A lysine stands near the middle of the patch this antibody covers, with an arginine close by and a glutamate at the edge. A binder here has to satisfy two positive charges without crowding a negative one.

The target is the ribosomal processing cysteine protease Prp from Tissierellia bacterium, and the binder is an antibody Fv. Nothing here has been tested in an assay: the structures and the effects on binding are all model predictions.

Target sequence: MITITFFKRQGELLGFDSSGHAGYADPGEDIVCAGVSAILYAVANTLSERGANAYIEEGDNRLRVKIVDMSYQDPAIQAVLRVAWTGVIGIEEEYGKFLKIKSKEE

Starting antibody, heavy and light variable domains: VH: QVQLVQSGAEVKKPGASVKVSCKASGYSLTDNFVHWVRQAPGQGLEWMGRIFTYSGTTKYAPRLQDRVTMTRDTSTSTVYMELSSLRSEDTAVYYCASMKRNSEYWGQGTTVTVSS VL: DVVMTQSPLSLPVTLGQPASISCKSSQSLEFSDGIHVVNWFQQRPGQSPRRLIYQLSKRDPGVPDRFSGSGSGTDFTLKISRVEAEDVGVYYCLQPLQDPYLFGQGTRLEIK

In silico complex, binder last:
């Protein structure tokens, strides 16, 4: 199961921490893992291209992205982070046995 | 070559206003947080506020909030800081800085002297 | 407000010896997942400030590896493993996590 924790402050997103393996299918055939990875890496790359002050950590079945200064408050940065939220919520609606989404207040 | 070039030194009377410009050269000031930081003679650094050049959104230090205004002109890649109701305590070097995650540029500083 | 307190305020060092600058925050800077973010700046005599360290321990491009940042909770340290003549200046810490941004008071590093 993939667990994705979104970090929030007063209703605004700071980032997310995704870990685990969906277990929907074998590696290379797991459309849940592929869909989650595509959404989250697109967001992480977009944040980097826009010069957001992002802390990014990658590992085996792990991606953690957090905006670590007050730049998270900008409406453009929030819109990019909202893409991650909206996208993975959509996957959870269809594949909730393989994906769990949490929030954590900072 | 990438740099931030600030307007020249100013001498002002108490009660006047000053407007300092900060122009990007060698790149466009889009999607940048630009901070203003001042330093009184022999003193440390004081953060005045920031502007995000994409949206024009600003945040100011509470001590200066009633007197400071930051604006931008994206067509000229320039940001401005205006400080009103000047006092002798506002005598300082004023810096602009663009601080992205992996790149940082500071202007050369603008000396503002407030004297009777 | 998160106040950053530096010590020492004056730091005379012999060339080639290590130097250590402390910065303490008035509140914990730890995120819920253990991340800490503190930036360190250097201002050489007559120059604009320059960032050395971001996100606690990452060096900006062109910053020598003799500079390192570390810390946790409220206690943060900038270390210079072997001080060189070009390291003379004033060093500031900053947390970028809450407005207003408050720099530390500065530490003046001098060669004795």
């Amino acid at each position: 199961m993939i667990t994705i924790t979104f970090f929030k402050r007063q209703g605004e997103l700071l980032g997310f921490d995704s870990s685990g393996h969906a277990g929907y299918a074998d590696p290379g055939e797991d459309i849940v893992c592929a869909g989650v990875s595509a959404i989250l890496y697109a967001v992480a790359n977009t944040l980097s291209e826009r010069g957001a002050n992002a802390y990014i950590e990658e590992g085996d079945n792990r991606l953690r992205v957090k905006i670590v200064d007050m730049s998270y408050q900008d409406p453009a940065i929030q819109a990019v982070l909202r893409v991650a939220w909206t996208g993975v919520i959509g996957i959870e609606e269809e594949y909730g046995k393989f994906l769990k989404i949490k929030s954590k207040e900072e | 070559q990438v740099q931030l070039v600030q307007s020249g030194a100013e001498v002002k009377k108490p009660g006047a206003s000053v407007k300092v410009s900060c122009k990007a050269s060698g790149y466009s000031l889009t999607d940048n947080f630009v901070h203003w930081v001042r330093q009184a003679p022999g003193q440390g650094l004081e953060w005045m506020g920031r502007i995000f050049t994409y949206s024009g959104t600003t945040k100011y230090a509470p001590r200066l909030q009633d007197r400071v205004t930051m604006t931008r002109d994206t067509s000229t890649s320039t940001v401005y800081m205006e400080l009103s109701s000047l006092r002798s305590e506002d005598t300082a070097v004023y810096y602009c800085a663009s601080m992205k995650r992996n790149s940082e540029y500071w202007g050369q500083g603008t000396t503002v002297t407030v004297s009777s | 407000d998160v106040v950053m307190t530096q010590s020492p305020l004056s730091l005379p060092v012999t060339l080639g010896q290590p130097a250590s600058i402390s910065c303490k925050s008035s509140q914990s800077l730890e995120f819920s997942d253990g991340i800490h973010v503190v930036n360190w700046f250097q201002q050489r005599p007559g120059q604009s400030p320059r960032r050395l360290i971001y996100q606690l321990s990452k060096r900006d491009p062109g910053v020598p590896d003799r500079f390192s940042g570390s810390g946790s909770g409220t206690d943060f340290t900038l270390k210079i493993s072997r001080v060189e003549a070009e390291d003379v200046g004033v060093y500031y810490c900053l947390q970028p996590l809450q407005d207003p941004y408050l720099f530390g008071q500065g530490t003046r590093l001098e060669i004795k």

Residues are numbered sequentially along each chain, not by an antibody scheme. H: and L: mark the binder's chains, and residues without a prefix belong to the target. The lysine is K66, the arginine R64 and the glutamate E106. In the starting model, L:D33 forms salt bridges with R64 and K66, several light-chain residues gather around V68, and the heavy chain covers R50 and D74. Each round tries its change on the best design so far.

## Round 1: L:D33Q

L:D33, in CDR-L1, bridges R64 and K66, though its charge also sits close to that of E106. Glutamine is polar but neutral. Can we order L:D33Q without worrying about losing binding?

No, binding is predicted to drop, so L:D33 stays. The model finds no reliable placement for the new side chain. The likely reason is charge: glutamine cannot form a salt bridge with R64 or K66.

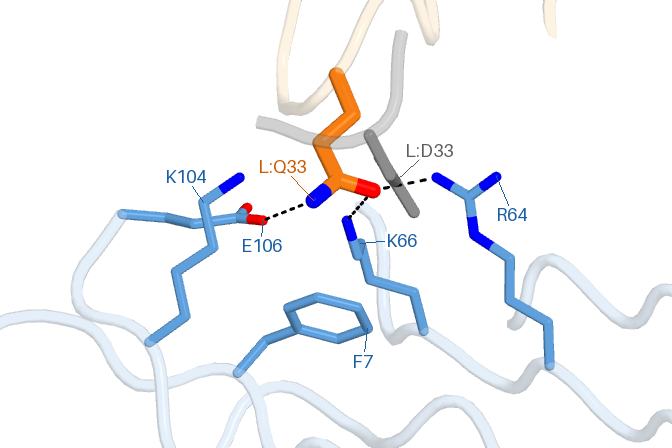
L:D33Q close up, with the old side chain in gray, the new one in orange and target residues F7, R64, K66, K104 and E106 in blue. Here and below, any dashes link polar atoms that lie close in one sampled model; the discussion ignores those that don't recur across predictions.

## Round 2: H:R101L

H:R101, in CDR-H3, makes only slight contact with S48. Leucine swaps its charge for a greasy side chain. Gain, loss or no change from H:R101L?

No change to speak of, by the model's estimate, and the mutation is not carried forward. L:L101 is not involved here; it is H:L101 that now rests against S48, A54 and I56, while H:T57 gains an H-bond to D74 and L:S32 one to K66. Why these extra contacts bring no predicted benefit is unclear.

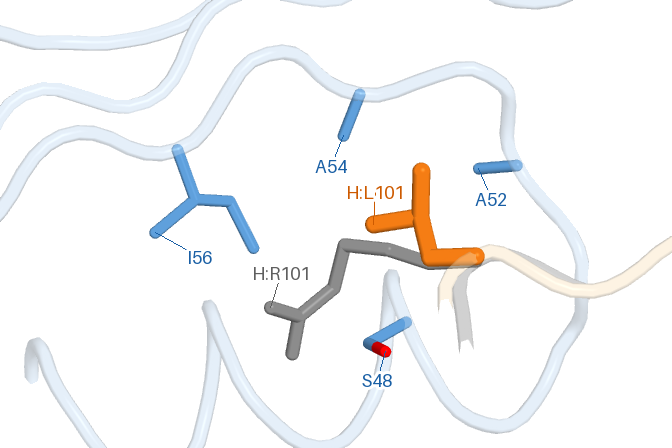
H:R101L near target residues S48, A52, A54 and I56, with the old binder laid onto the new pose.

## Round 3: H:R101F

The same arginine, with the same slight touch on S48, now gives way to an aromatic ring. How would binding to the target shift if the binder took on H:R101F?

It would probably weaken, so H:R101 remains. The modelled position of the phenylalanine is not dependable, and the contacts offer no explanation.

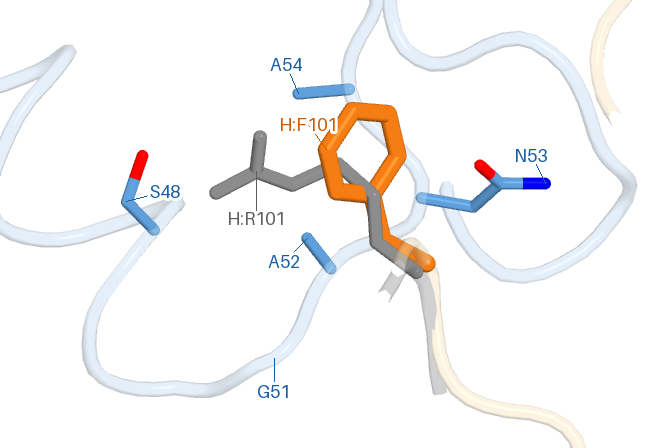
H:R101F near target residues S48, G51, A52, N53 and A54, with the variant laid onto the earlier design's pose.

## Round 4: L:H36T

L:H36 lies in CDR-L1 but has no lasting contact with the target. Threonine is smaller and still polar. Can we order L:H36T without worrying about losing binding?

Yes, binding is predicted to improve, and L:T36 joins the best design so far. Threonine does not reach the target either, so the contacts leave this gain unexplained.

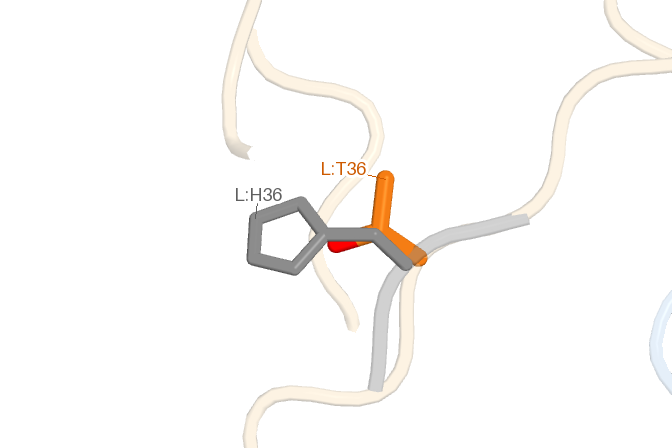
L:H36T, where no target residue is close enough to be drawn.

## Round 5: H:R101F with L:F31Y

Two mutations arrive together. H:R101 lightly touches S48 and G51, while L:F31, in CDR-L1, lies against K66, V68 and E106. Gain, loss or no change from the pair?

A gain, according to the model, and both are kept. H:F101 now rests on N53 and A54, with a backbone H-bond to N53. L:Y31 keeps its earlier contacts, reaches L14 and uses its side chain to H-bond the backbone of V68. Tyrosine's added hydroxyl probably allows that last bond. Still, the credit cannot be divided: H:R101F alone fared worse earlier, before L:T36 was present, and L:F31Y was never tried alone.

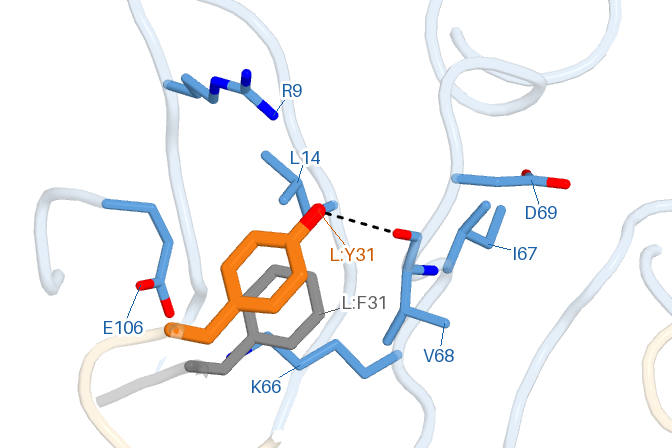
L:F31Y near target residues R9, L14, K66, I67, V68, D69 and E106.

## Round 6: H:Y54R

H:Y54, in CDR-H2, lies against R50 and A76. Arginine would replace its ring with a long, positively charged chain. How would binding to the target shift if the binder took on H:Y54R?

It would likely weaken, so H:Y54 stays. H:R54 holds no lasting contact with the target, and H:D31 and H:F52 lose packing against R50. Repulsion between like charges, H:R54 and R50, is a plausible cause.

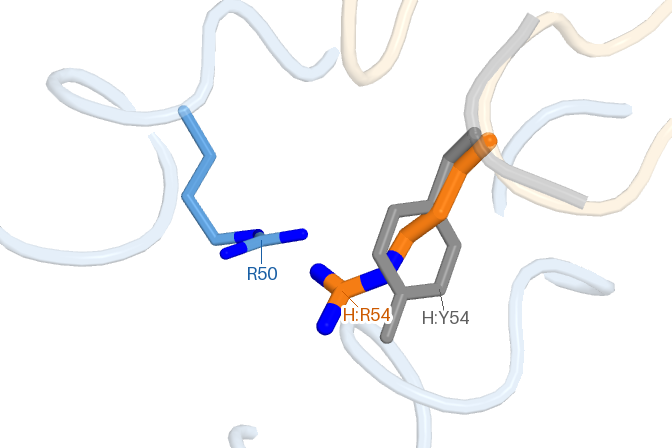
H:Y54R near target residue R50, with the old binder laid onto the new pose.

## Round 7: L:D99E

L:D99, in CDR-L3, sits against M70. Glutamate keeps the negative charge but is one carbon longer. Can we order L:D99E without worrying about losing binding?

No, binding is predicted to drop sharply, and L:D99 stays. L:E99 only grazes M70, and H:F52 loses its contacts with R50 and I77. The charge is unchanged, so the extra length is the likelier problem.

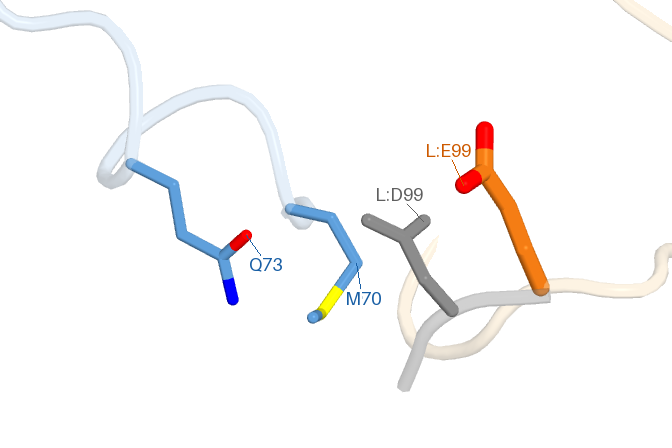
L:D99E near target residues M70 and Q73.

## Round 8: L:Y101S

L:Y101, also in CDR-L3, lies against M70 and H-bonds its backbone. Serine keeps a hydroxyl but loses the ring. Gain, loss or no change from L:Y101S?

A loss, the model suggests, so the tyrosine is retained. L:S101 makes no lasting contact with the target, probably because it is too small to replace the tyrosine.

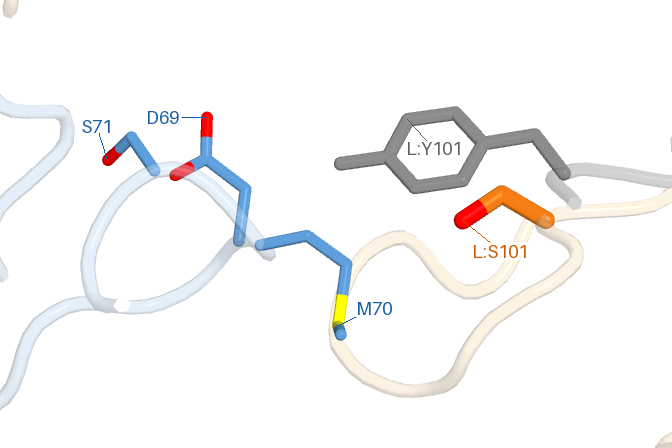
L:Y101S near target residues D69, M70 and S71.

## Round 9: H:T57S

H:T57, in CDR-H2, lightly touches D74 and P75. Serine keeps the hydroxyl and drops a methyl group. How would binding to the target shift if the binder took on H:T57S?

It would probably not shift, and H:T57 stays. H:S57 gains an H-bond to D74 just as neighboring H:S55 loses its own, so one bond may simply offset the other.

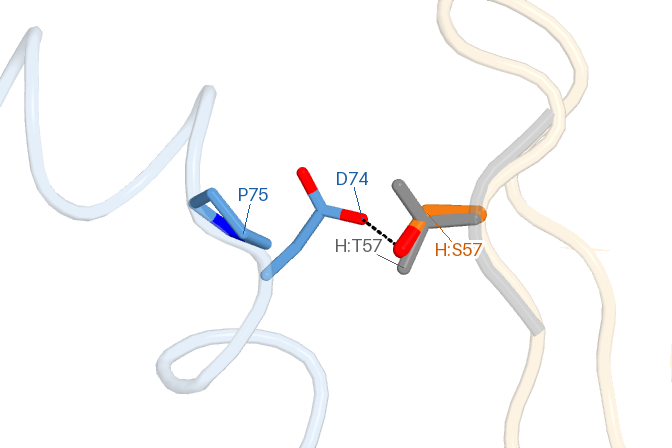
H:T57S near target residues D74 and P75.

## Round 10: H:F52I

H:F52, in CDR-H2, lies across R50, D74 and I77. Isoleucine is greasy too, but smaller and not aromatic. Can we order H:F52I without worrying about losing binding?

No, binding is expected to drop, so H:F52 stays. H:I52 keeps D74 but loses R50 and I77, which suggests that the smaller side chain cannot cover the same surface.

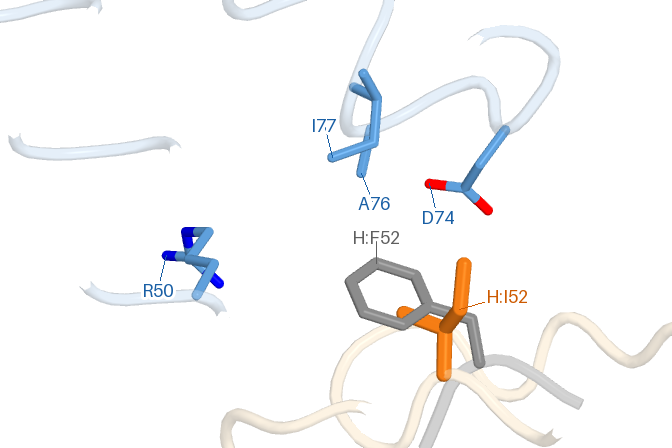
H:F52I near target residues R50, D74, A76 and I77.

## Round 11: L:V37L

L:V37, in CDR-L1, rests against V68. Leucine is just one carbon larger. Gain, loss or no change from L:V37L?

A large loss, by prediction, and the valine stays. L:L37 hardly meets V68, and L:S32 loses its backbone H-bond to E106. The bulkier side chain probably fits poorly here.

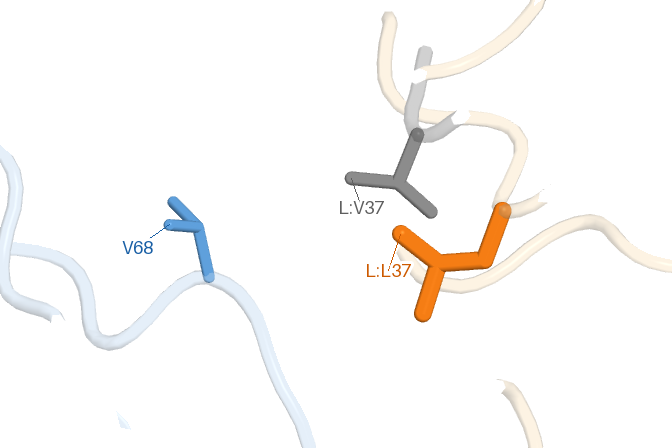
L:V37L near target residue V68.

## Round 12: H:F52Y

Back to H:F52, still against R50, D74 and I77. Tyrosine keeps the ring and adds a hydroxyl. How would binding to the target shift if the binder took on H:F52Y?

It would probably strengthen, and H:Y52 is carried forward. Its side chain H-bonds the backbone of R50 while still lying against R50 and D74, though contact with I77 is lost. The added hydroxyl is the likely source of the gain.

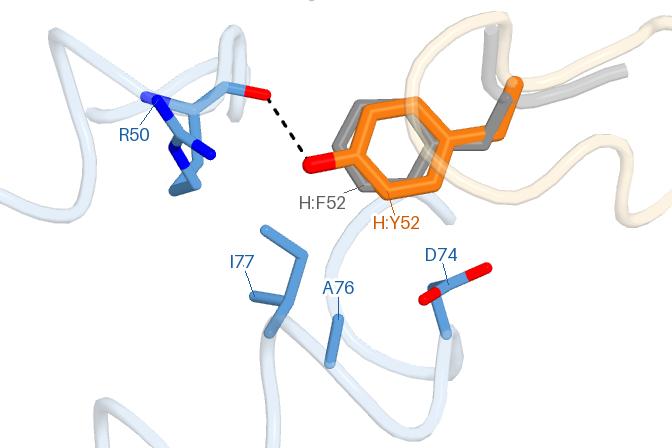
H:F52Y near target residues R50, D74, A76 and I77.

## Round 13: L:P96Y

L:P96, in CDR-L3, rests against D69. Tyrosine is larger, aromatic and able to H-bond. Can we order L:P96Y without worrying about losing binding?

Yes, binding is predicted to improve, and L:Y96 is kept. It still touches only D69, so its own contacts do not explain the gain. Elsewhere, L:Y31 gains H-bonds to R9 and to the backbone of V68, while L:I35 loses Y55 and K66.

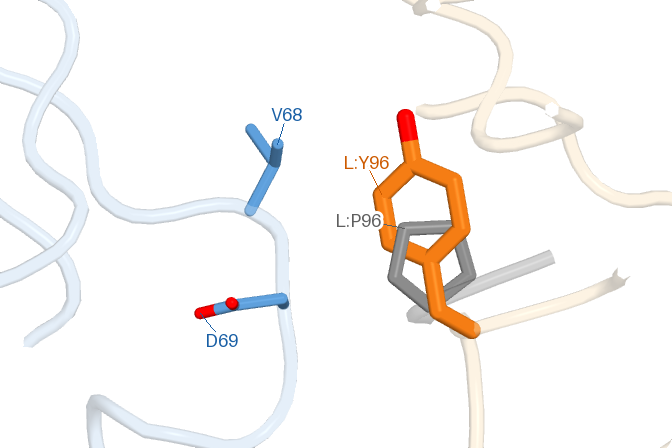
L:P96Y near target residues V68 and D69.

## Round 14: L:D99S

L:D99 still sits against M70. This time the replacement is smaller and uncharged. Gain, loss or no change from L:D99S?

A large loss, in the model's view, so L:D99 stays again. The serine has no trustworthy modelled position. Losing the charge, some size or both may be to blame.

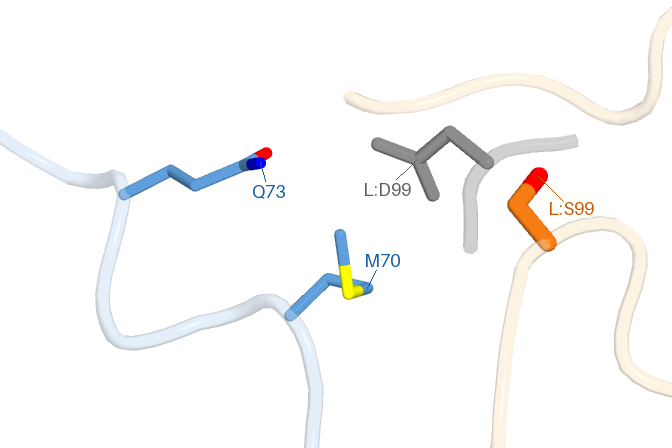
L:D99S near target residues M70 and Q73.

## Round 15: H:S55A

H:S55, in CDR-H2, H-bonds D74. Alanine cannot do so through its side chain. How would binding to the target shift if the binder took on H:S55A?

It would probably strengthen, and H:A55 is kept. It only skims D74 and A76, H:Y54 loses A76, and L:Y31 loses its H-bond to R9. L:L97 does gain contact with R9, but the contacts as a whole do not account for the improvement.

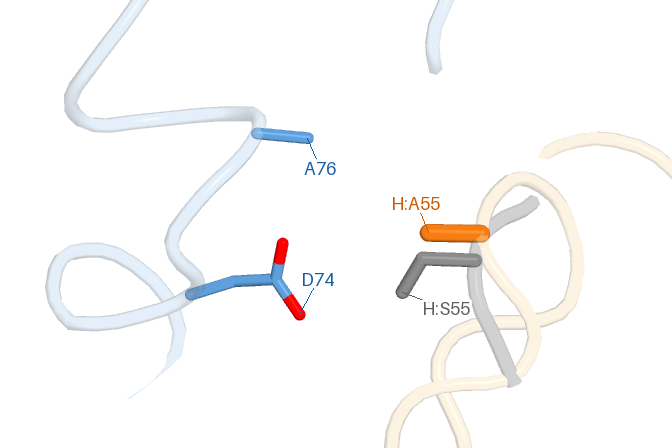
H:S55A near target residues D74 and A76.

## The best design overall

The last design kept is also the best overall, and it is predicted to bind far better than the start. It carries L:H36T, H:R101F, L:F31Y, H:F52Y, L:P96Y and H:S55A.

Final antibody, heavy and light variable domains: VH: QVQLVQSGAEVKKPGASVKVSCKASGYSLTDNFVHWVRQAPGQGLEWMGRIYTYAGTTKYAPRLQDRVTMTRDTSTSTVYMELSSLRSEDTAVYYCASMKFNSEYWGQGTTVTVSS VL: DVVMTQSPLSLPVTLGQPASISCKSSQSLEYSDGITVVNWFQQRPGQSPRRLIYQLSKRDPGVPDRFSGSGSGTDFTLKISRVEAEDVGVYYCLQYLQDPYLFGQGTRLEIK

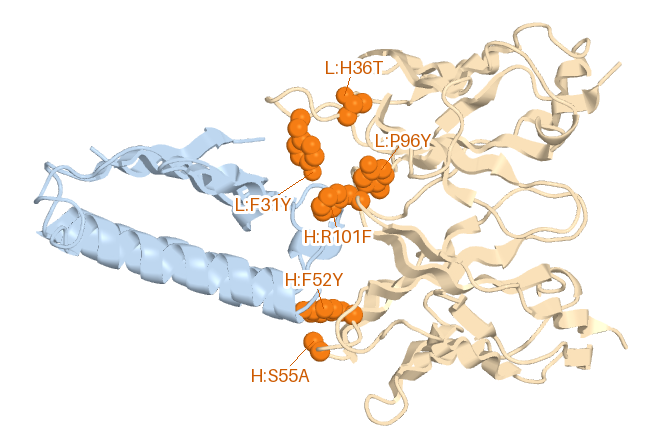
The whole final complex, with the target in pale blue, the binder in pale orange and the side chains that differ from the start as orange spheres.

## What this target wants from a binder

Around R64 and K66, the predictions favor an acid at L:33; neutral glutamine fared worse. Beside V68, they favor compact valine at L:37 over leucine. Tyrosine at L:31 looks promising, but it was tested only alongside H:R101F.

Near M70, they favor aspartate at L:99, since both a longer acid and a small neutral residue cost a great deal, and tyrosine at L:101 over serine. Tyrosine also beats proline at L:96, beside D69.

Around R50 and D74, H:52 wants an aromatic ring, preferably tyrosine's, and H:54 favors tyrosine over a positive charge. At H:57, threonine and serine look interchangeable. H:55 does not seem to need its H-bond to D74, as alanine did better. Phenylalanine at H:101 depends on its surroundings: it did worse alone and better later with L:F31Y. The benefit of threonine at L:36 remains unexplained.

Above all, the predictions warn against giving up the acid at L:33, placing a positive charge at H:54 beside R50, or changing the size of the side chains at L:37 and L:99.